# Swapping side chains on a nanobody against adenine phosphoribosyltransferase

A tyrosine, flanked by a glutamate and a glycine, marks one loop of the site on our target, adenine phosphoribosyltransferase from Drosophila pseudoobscura pseudoobscura. The binder is a nanobody. All structures and effects on binding described here come from computation, not experiment.

Target sequence: MSQVSAEDKLDYVKSKIGEYPNFPKEGILFRDIFGALTDPKACVYLRDLLVQYIRQSQPEVEVIVGLDSRGFLFNLLLATELGVGYTPIRKKGKLAGEVVSVEYQLEYGSDTFELQRTAIQPGQKVVIVDDLLATGGSLLAASELVRKVGGVVLESLVVMELVGLDGRKKLDCKVHSLIKY

Starting nanobody: QVQLVESGGGVVQPGRSLRLSCAASGSTFVLISMGWYRQAPGKQRELVASIDLLDDLINYADSVKGRFTISRDNSKNTMYLQMNSLKPEDTAVYYCYAIAIDRRSLSKYDFYDYWGQGTQVTVSS

Predicted structure:
Amino acid sequence: MSQVSAEDKLDYVKSKIGEYPNFPKEGILFRDIFGALTDPKACVYLRDLLVQYIRQSQPEVEVIVGLDSRGFLFNLLLATELGVGYTPIRKKGKLAGEVVSVEYQLEYGSDTFELQRTAIQPGQKVVIVDDLLATGGSLLAASELVRKVGGVVLESLVVMELVGLDGRKKLDCKVHSLIKY
Amino acid sequence: QVQLVESGGGVVQPGRSLRLSCAASGSTFVLISMGWYRQAPGKQRELVASIDLLDDLINYADSVKGRFTISRDNSKNTMYLQMNSLKPEDTAVYYCYAIAIDRRSLSKYDFYDYWGQGTQVTVSS
């Protein structure tokens, strides 16, 4: 066999995602992308899957945006493979220079994401990349930040999705997940 | 916030059965795990059974395996504990426990845990 199918690559990547019962709390099954990233074959397959998907679905992409912190794992790799730039979205206070921000009020405080104002030029076409879609709050905030600086959100792409949390429902752009749990 | 209300406790003879219920309510949170803990007088609170609501992974304490069954009604956010072949050593206050994520959170894994008020189960002749 001189070829590996996309389905076989995906199965292999999924088999290498770490699973940790009762972490960080009793009754939680934590899925850990780092298990896959320590395996060289899974790294290559994950790259192939992400790059192939973006080339097919969003060939006009100009900037890859990654979210704090595990979204960053893919940014430089994808940007270089696709011939585009990348920029991070970070939690409050972690980026230098002028930032735009989105703040959400929670029952017990607030959450804030930031993007450097100059990181994306108006009209630039963006794919947002992260490791996990859970409640969808982080991807929604990321989309809002990209739009605040005049960027165009083409799609949000994640490695893993927790389908039972219905995070996909709150997003108003195209969303793709490689692995659904 | 999540509120947990237990019901179904009582006094029963050894060998008999009880069914506990835990109703969960809350508008801004998603439940991702539920379970039952118990605390006998003078002892530490211990896990009885738990269920991962995303993957349906169930765990039981060794002392209750084969006798107790945890289940849930997916449409109602209600969890049950069927307790068969009850023994005096099952006497305890049984607490419903849940873990939730705030739907509004920007963090993917900010978990909150909640406890019910407890329901007494007494197994005695």

That tyrosine is the target's Y108. The site also includes the target's P24–I28 loop, a strand carrying D111–F113, and the acidic pair D130 and D131. Numbering runs sequentially along each chain and follows no antibody scheme. Every swap is made in the binder, on the running best, which begins as the starting nanobody.

## Round 1: I99L, S105D, D113S

In terms of predicted binding, this CDR3 trio is a large step backward from the running best. The variant has no reliable placement on the target, so only the old contacts offer clues. The binder's S105 hydrogen-bonds to target D111, and an aspartate there would face a like charge. D113S removes the charge that pairs with target K25, while I99L reshapes a side chain lying against target K25 and I28. Any of these could contribute.

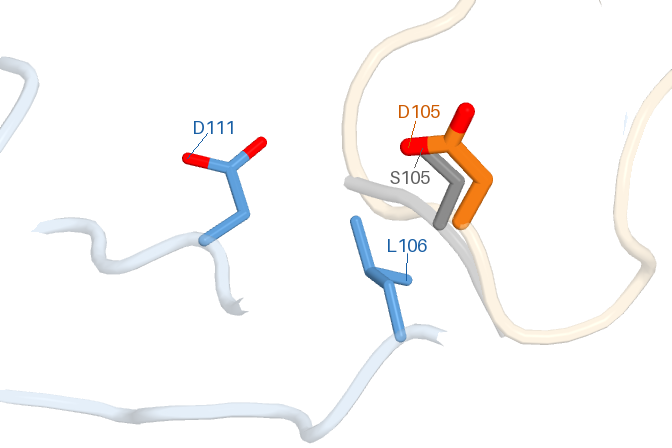
The binder's S105D beside target L106 and D111, with the old side chain gray, the new one orange and target residues blue. These views use one predicted model apiece and draw its polar contacts as dashes; the text follows the consensus of the predictions, so the two can differ.

## Round 2: D102R

With D102R in place, predicted binding falls. The CDR3 aspartate only grazes target L106, E107 and T135, and the arginine variant cannot be positioned with confidence. Such faint contacts do not explain the loss, though a third consecutive arginine, ahead of the binder's R103 and R104, may unsettle the loop.

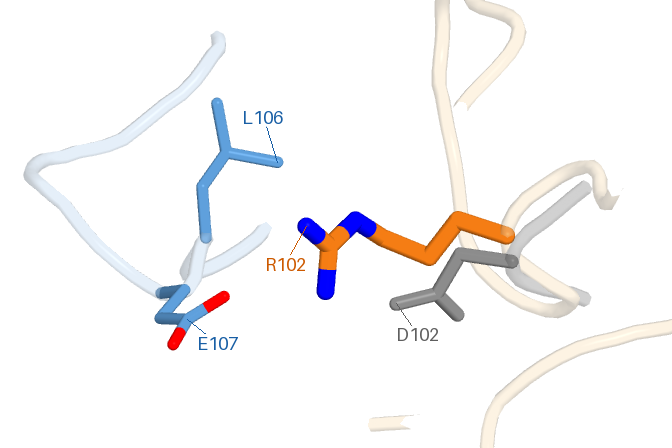
The binder's D102R near target L106 and E107.

## Round 3: I99V

The model says I99V strengthens the interface with the target. Valine rests against target K25 and I28 just as isoleucine does, so the contacts leave the gain unexplained. Being one carbon smaller, it may let the base of CDR3 settle more comfortably. I99V is carried forward.

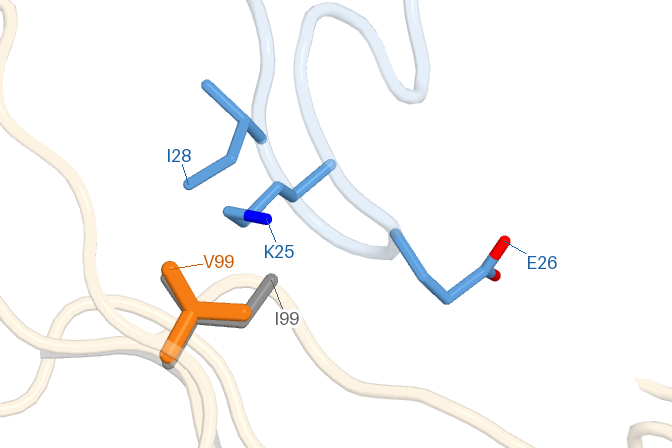
The binder's I99V with target K25, E26 and I28.

## Round 4: S33L, Y109L, F111R

Today's look is at S33L, Y109L and F111R, and the predicted call is sharply reduced binding. No dependable pose emerges. In the running best, CDR1's S33 hydrogen-bonds to the backbone of target E26, and CDR3's Y109 lies against target F30 and L132 while hydrogen-bonding to R70. Leucine side chains can make neither bond. The binder's F111 covers target P24 and K25, where arginine would bring positive charge toward a lysine. The blame cannot be divided.

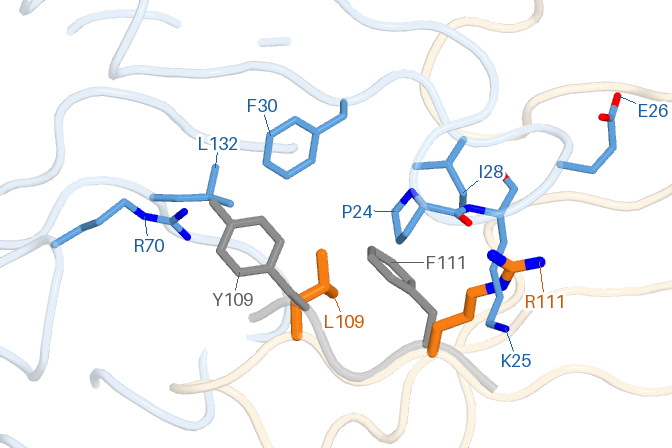
Y109L and F111R, with the variant laid onto the earlier design's pose, among target P24, K25, E26, I28, F30, R70 and L132.

## Round 5: S33T, D102A, S107G

The S33T, D102A, S107G variant is set against the running best, and its predicted binding is far inferior. Again its placement is uncertain. The binder's D102 and S107 have only glancing contacts to lose. Threonine may crowd target G27, or glycine may loosen CDR3, but both are guesses.

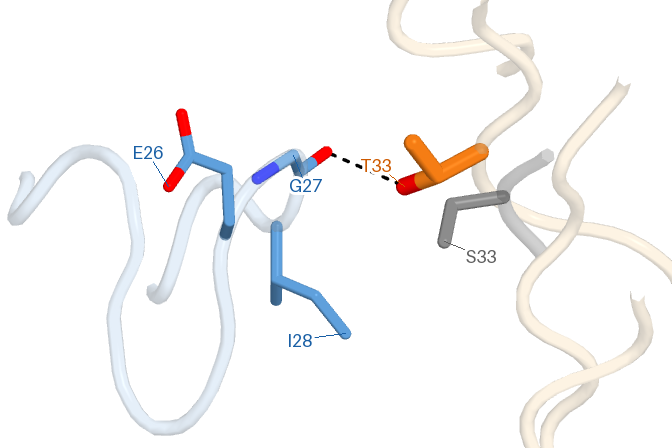
The binder's S33T beside target E26, G27 and I28.

## Round 6: R103L, S107T

For predicted binding, R103L with S107T is a step backward. Leucine keeps position 103's hydrogen bond to target K170, which is made through the binder's backbone. Threonine merely brushes target K91 and D111. Elsewhere, the binder's Y109 loses its hydrogen bond to target R70, suggesting a small shift in CDR3.

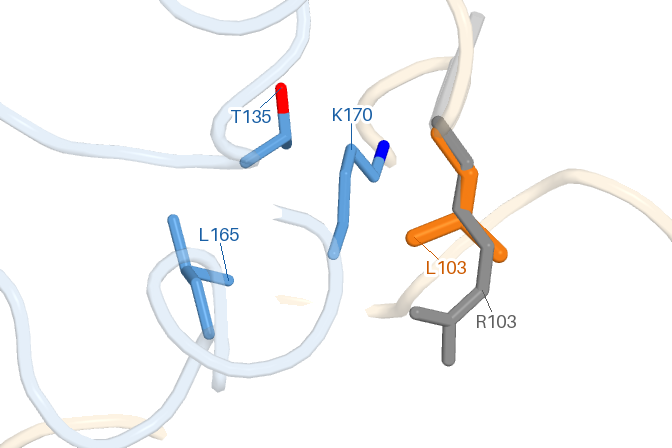
The binder's R103L with target T135, L165 and K170.

## Round 7: D102M, F111L

With D102M and F111L in place, computed binding stays about level. Methionine settles against target L106, and leucine covers target P24 and K25 as phenylalanine did, also reaching I28. The binder's Y112, however, comes away from target Y108. Gains and losses may cancel, and neither swap is kept.

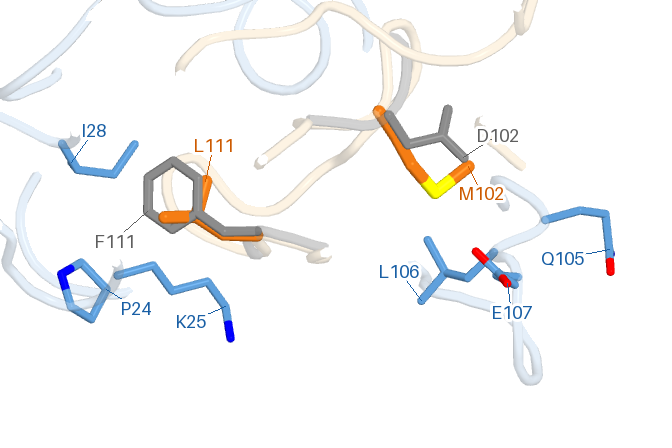
The binder's F111L and D102M with target P24, K25, I28, Q105, L106 and E107.

## Round 8: L106I, S107Y

The model has L106I with S107Y strengthening the interface. Isoleucine keeps leucine's seat among target Y104, D111, T112, F113 and A141, along with the backbone hydrogen bond to D111. It adds contact with target S138, including a backbone-to-backbone hydrogen bond.

Where serine hardly reached target D111, tyrosine spreads over K91, D111, T112 and F113. Its backbone hydrogen-bonds to D111, and it also bonds to the backbone of T112. A broad ring plausibly fills space that serine and threonine leave empty, though the swaps are not tested separately. The binder's F29 also gains contact with target Y108, while its V99 loses target I28. Both swaps join the running best.

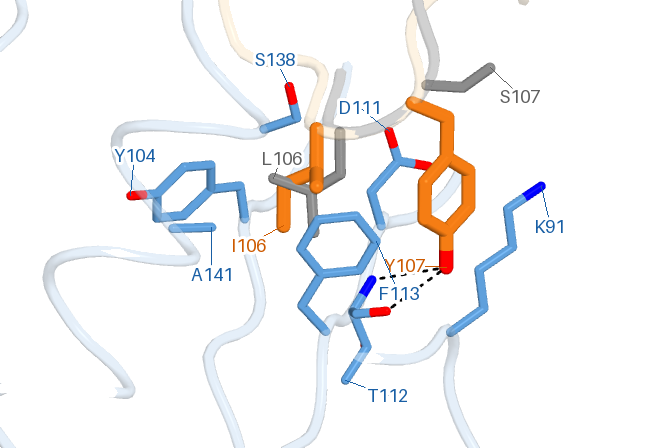
The binder's L106I and S107Y among target K91, Y104, D111, T112, F113, S138 and A141.

## Round 9: D55T, D102W, Y109L

Next come D55T, D102W and Y109L, and the prediction is reduced binding. Threonine gives up CDR2's salt bridge with target R31. Tryptophan leans on target Q105 and L106 but drops the hydrogen bond that aspartate now makes to the backbone of E107. Leucine retains target F30 and L132, yet has no hydroxyl for R70. The nonpolar contact seemingly fails to repay the lost polar bonds.

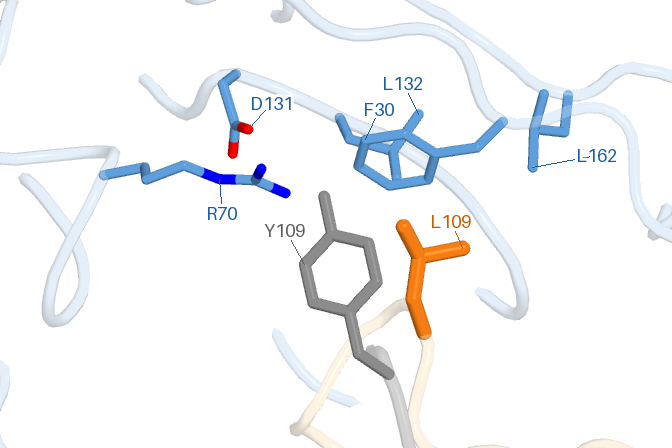
The binder's Y109L with target F30, R70, D131, L132 and L162.

## Round 10: Y112S

Set against the running best, the Y112S variant shows far inferior computed binding. The CDR3 tyrosine lies against target Y108, whereas serine only skims target K25. The binder's F29 also loses target E107 and Y108, and its D102 loses the bond to E107's backbone. The ring probably supports a whole cluster around this target loop. Round 7 loses the direct contact at no net cost, so that wider support may matter most.

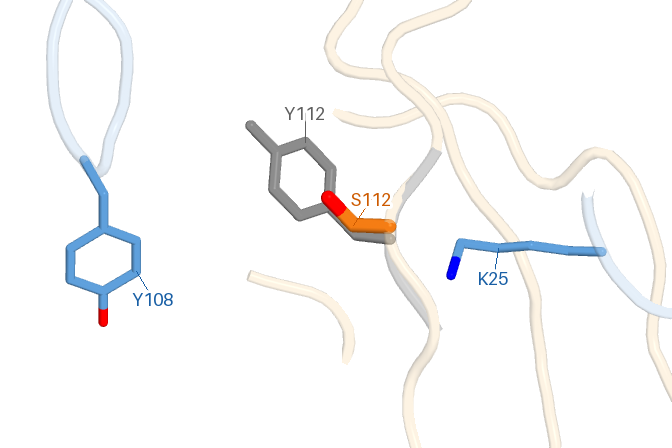
The binder's Y112S with target K25 and Y108.

## Round 11: F111A

In terms of modelled binding, F111A is a large step backward. Phenylalanine spans target P24, K25 and I28, but alanine reaches only K25. Since leucine covers the same patch in round 7, the likely need is hydrophobic bulk, aromatic or not.

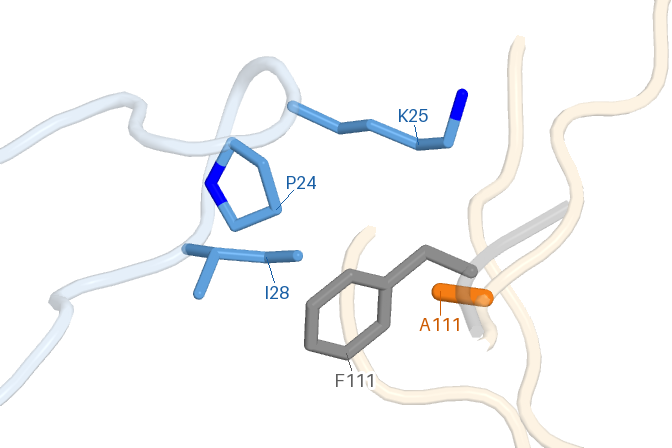
The binder's F111A against target P24, K25 and I28.

## Round 12: L54V, L57V, D113N

With L54V, L57V and D113N in place, expected binding falls. In CDR2, V54 trades target G164 for L162 while keeping L165, and V57 no longer holds target L29. N113 stays against target K25 but, being neutral, forms no salt bridge. The binder's S50 also lets go of target E26. Shorter reach and lost charge are both plausible causes.

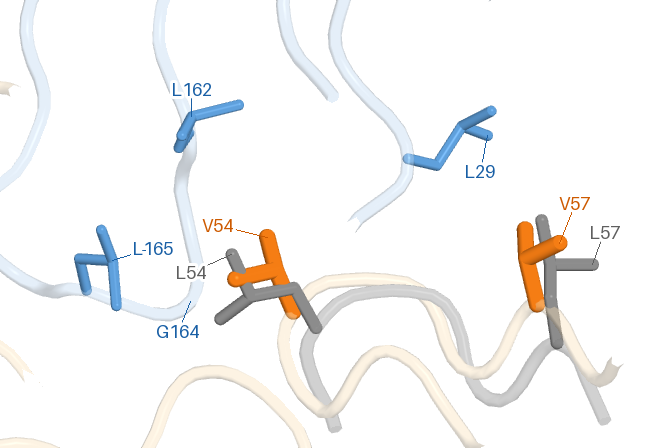
The binder's L54V and L57V with target L29, L162, G164 and L165.

## Round 13: S33M, L57V, R104K

The model says S33M, L57V and R104K together weaken the interface. Methionine still meets target G27 but lacks serine's hydrogen bond to E26's backbone. V57 again loses target L29, and lysine sits more loosely than arginine against target L106. The binder's L47 and S50 both lose target E26, so the long methionine may be nudging that loop away.

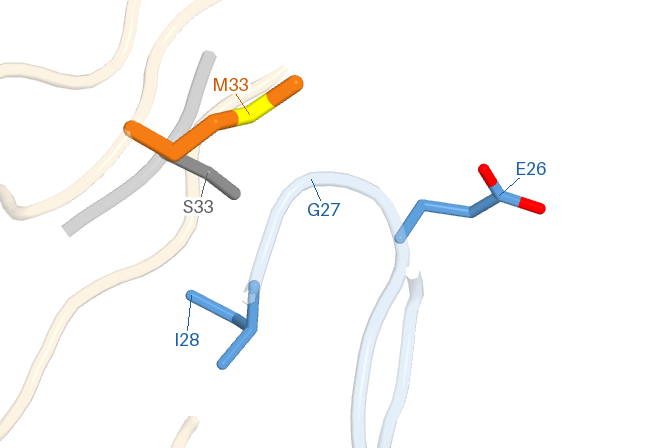
The binder's S33M beside target E26, G27 and I28.

## Round 14: D52R, V99P, F111L

For D52R, V99P and F111L, the predicted call is greatly reduced binding. Arginine lies along target G27, I28 and L29, forfeiting aspartate's hydrogen bond to L29's backbone. Proline makes only slight contact where valine rested on target K25. The binder's D55 and Y109 also lose their bonds to target R31 and R70, respectively. L111 preserves phenylalanine's contacts, so suspicion falls on the bulky arginine or proline's constrained backbone.

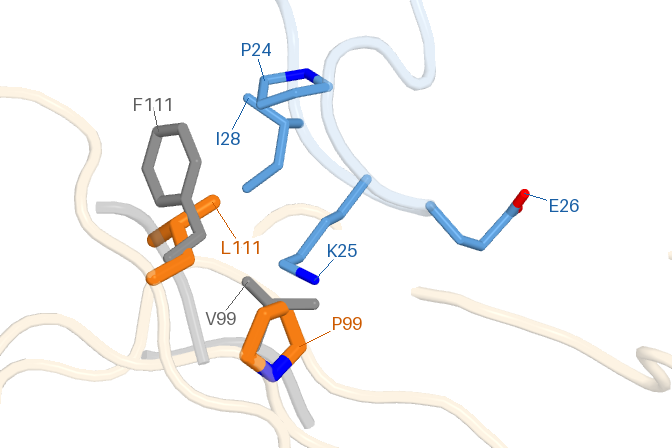
The binder's F111L and V99P with target P24, K25, E26 and I28.

## Round 15: R103I, Y114N

The R103I, Y114N variant is compared with the running best, and its predicted binding is far inferior. Isoleucine keeps the backbone bond to target K170 and adds contact with T135. Asparagine loses tyrosine's light touch on target Y108, and the binder's F29 separates from target E107 and Y108. The echo of round 10 suggests a disturbed aromatic cluster, although both variants that replace R103 also fare worse.

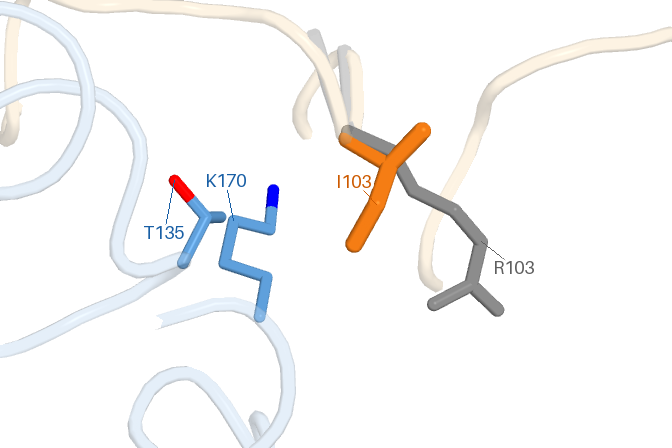
The binder's R103I with target T135 and K170.

## Round 16: I32L, S33A, D52N

In terms of predicted binding, I32L with S33A and D52N is an improvement over the running best. Leucine keeps target I28 and also reaches L165. Alanine stays against target G27 without serine's hydrogen bond, so smallness may matter more here than a hydroxyl. Asparagine hydrogen-bonds to the backbone of target G27, where aspartate bonded to that of L29. Contact with target I28 returns for the binder's V99 and lapses for its F111. No single swap can take the credit, and all three are kept.

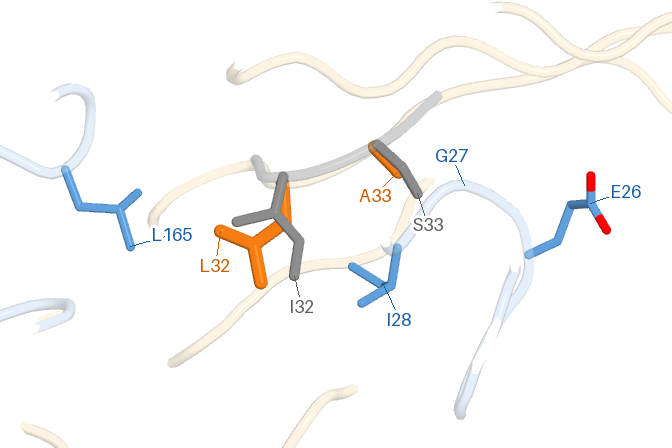
The binder's S33A and I32L with target E26, G27, I28 and L165.

## What this target wants

The round 16 design is the overall best, carrying I32L, S33A, D52N, I99V, L106I and S107Y. Its predicted binding is far better than the start's, and its interface is modelled with confidence.

Final nanobody: QVQLVESGGGVVQPGRSLRLSCAASGSTFVLLAMGWYRQAPGKQRELVASINLLDDLINYADSVKGRFTISRDNSKNTMYLQMNSLKPEDTAVYYCYAVAIDRRSIYKYDFYDYWGQGTQVTVSS

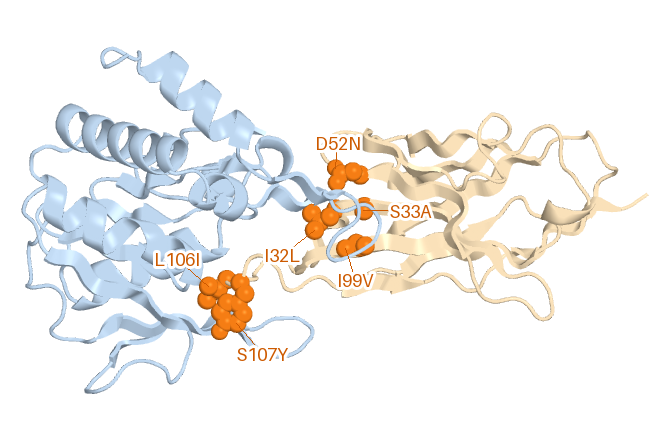
The whole final complex, with the target pale blue, the binder pale orange and side chains that differ from the start as orange spheres.

The predictions favor a CDR3 with branched, hydrophobic I106 and broad, aromatic Y107 along the target's D111–F113 strand. The clearest single-swap evidence supports a large hydrophobe at binder position 111 over target P24 and K25, tyrosine at 112 against target Y108, and valine over isoleucine at 99. Beside the target's G27 and I28, the favored combination is leucine at binder position 32, a small residue at 33 and asparagine at 52.

Polar partners appear worth keeping: binder D55 with target R31, binder Y109 with target R70, and binder D113 with target K25, though these are changed only alongside other swaps. The binder's K108 bridges target D130 and D131 but is never varied.

The predictions argue most directly against shrinking binder positions 111 or 112 to tiny side chains, or placing arginine at 102. More tentatively, they disfavor bulk at 33, arginine at 52, proline at 99, shortening L57, replacing R103 or Y114, and adding negative charge opposite target D111.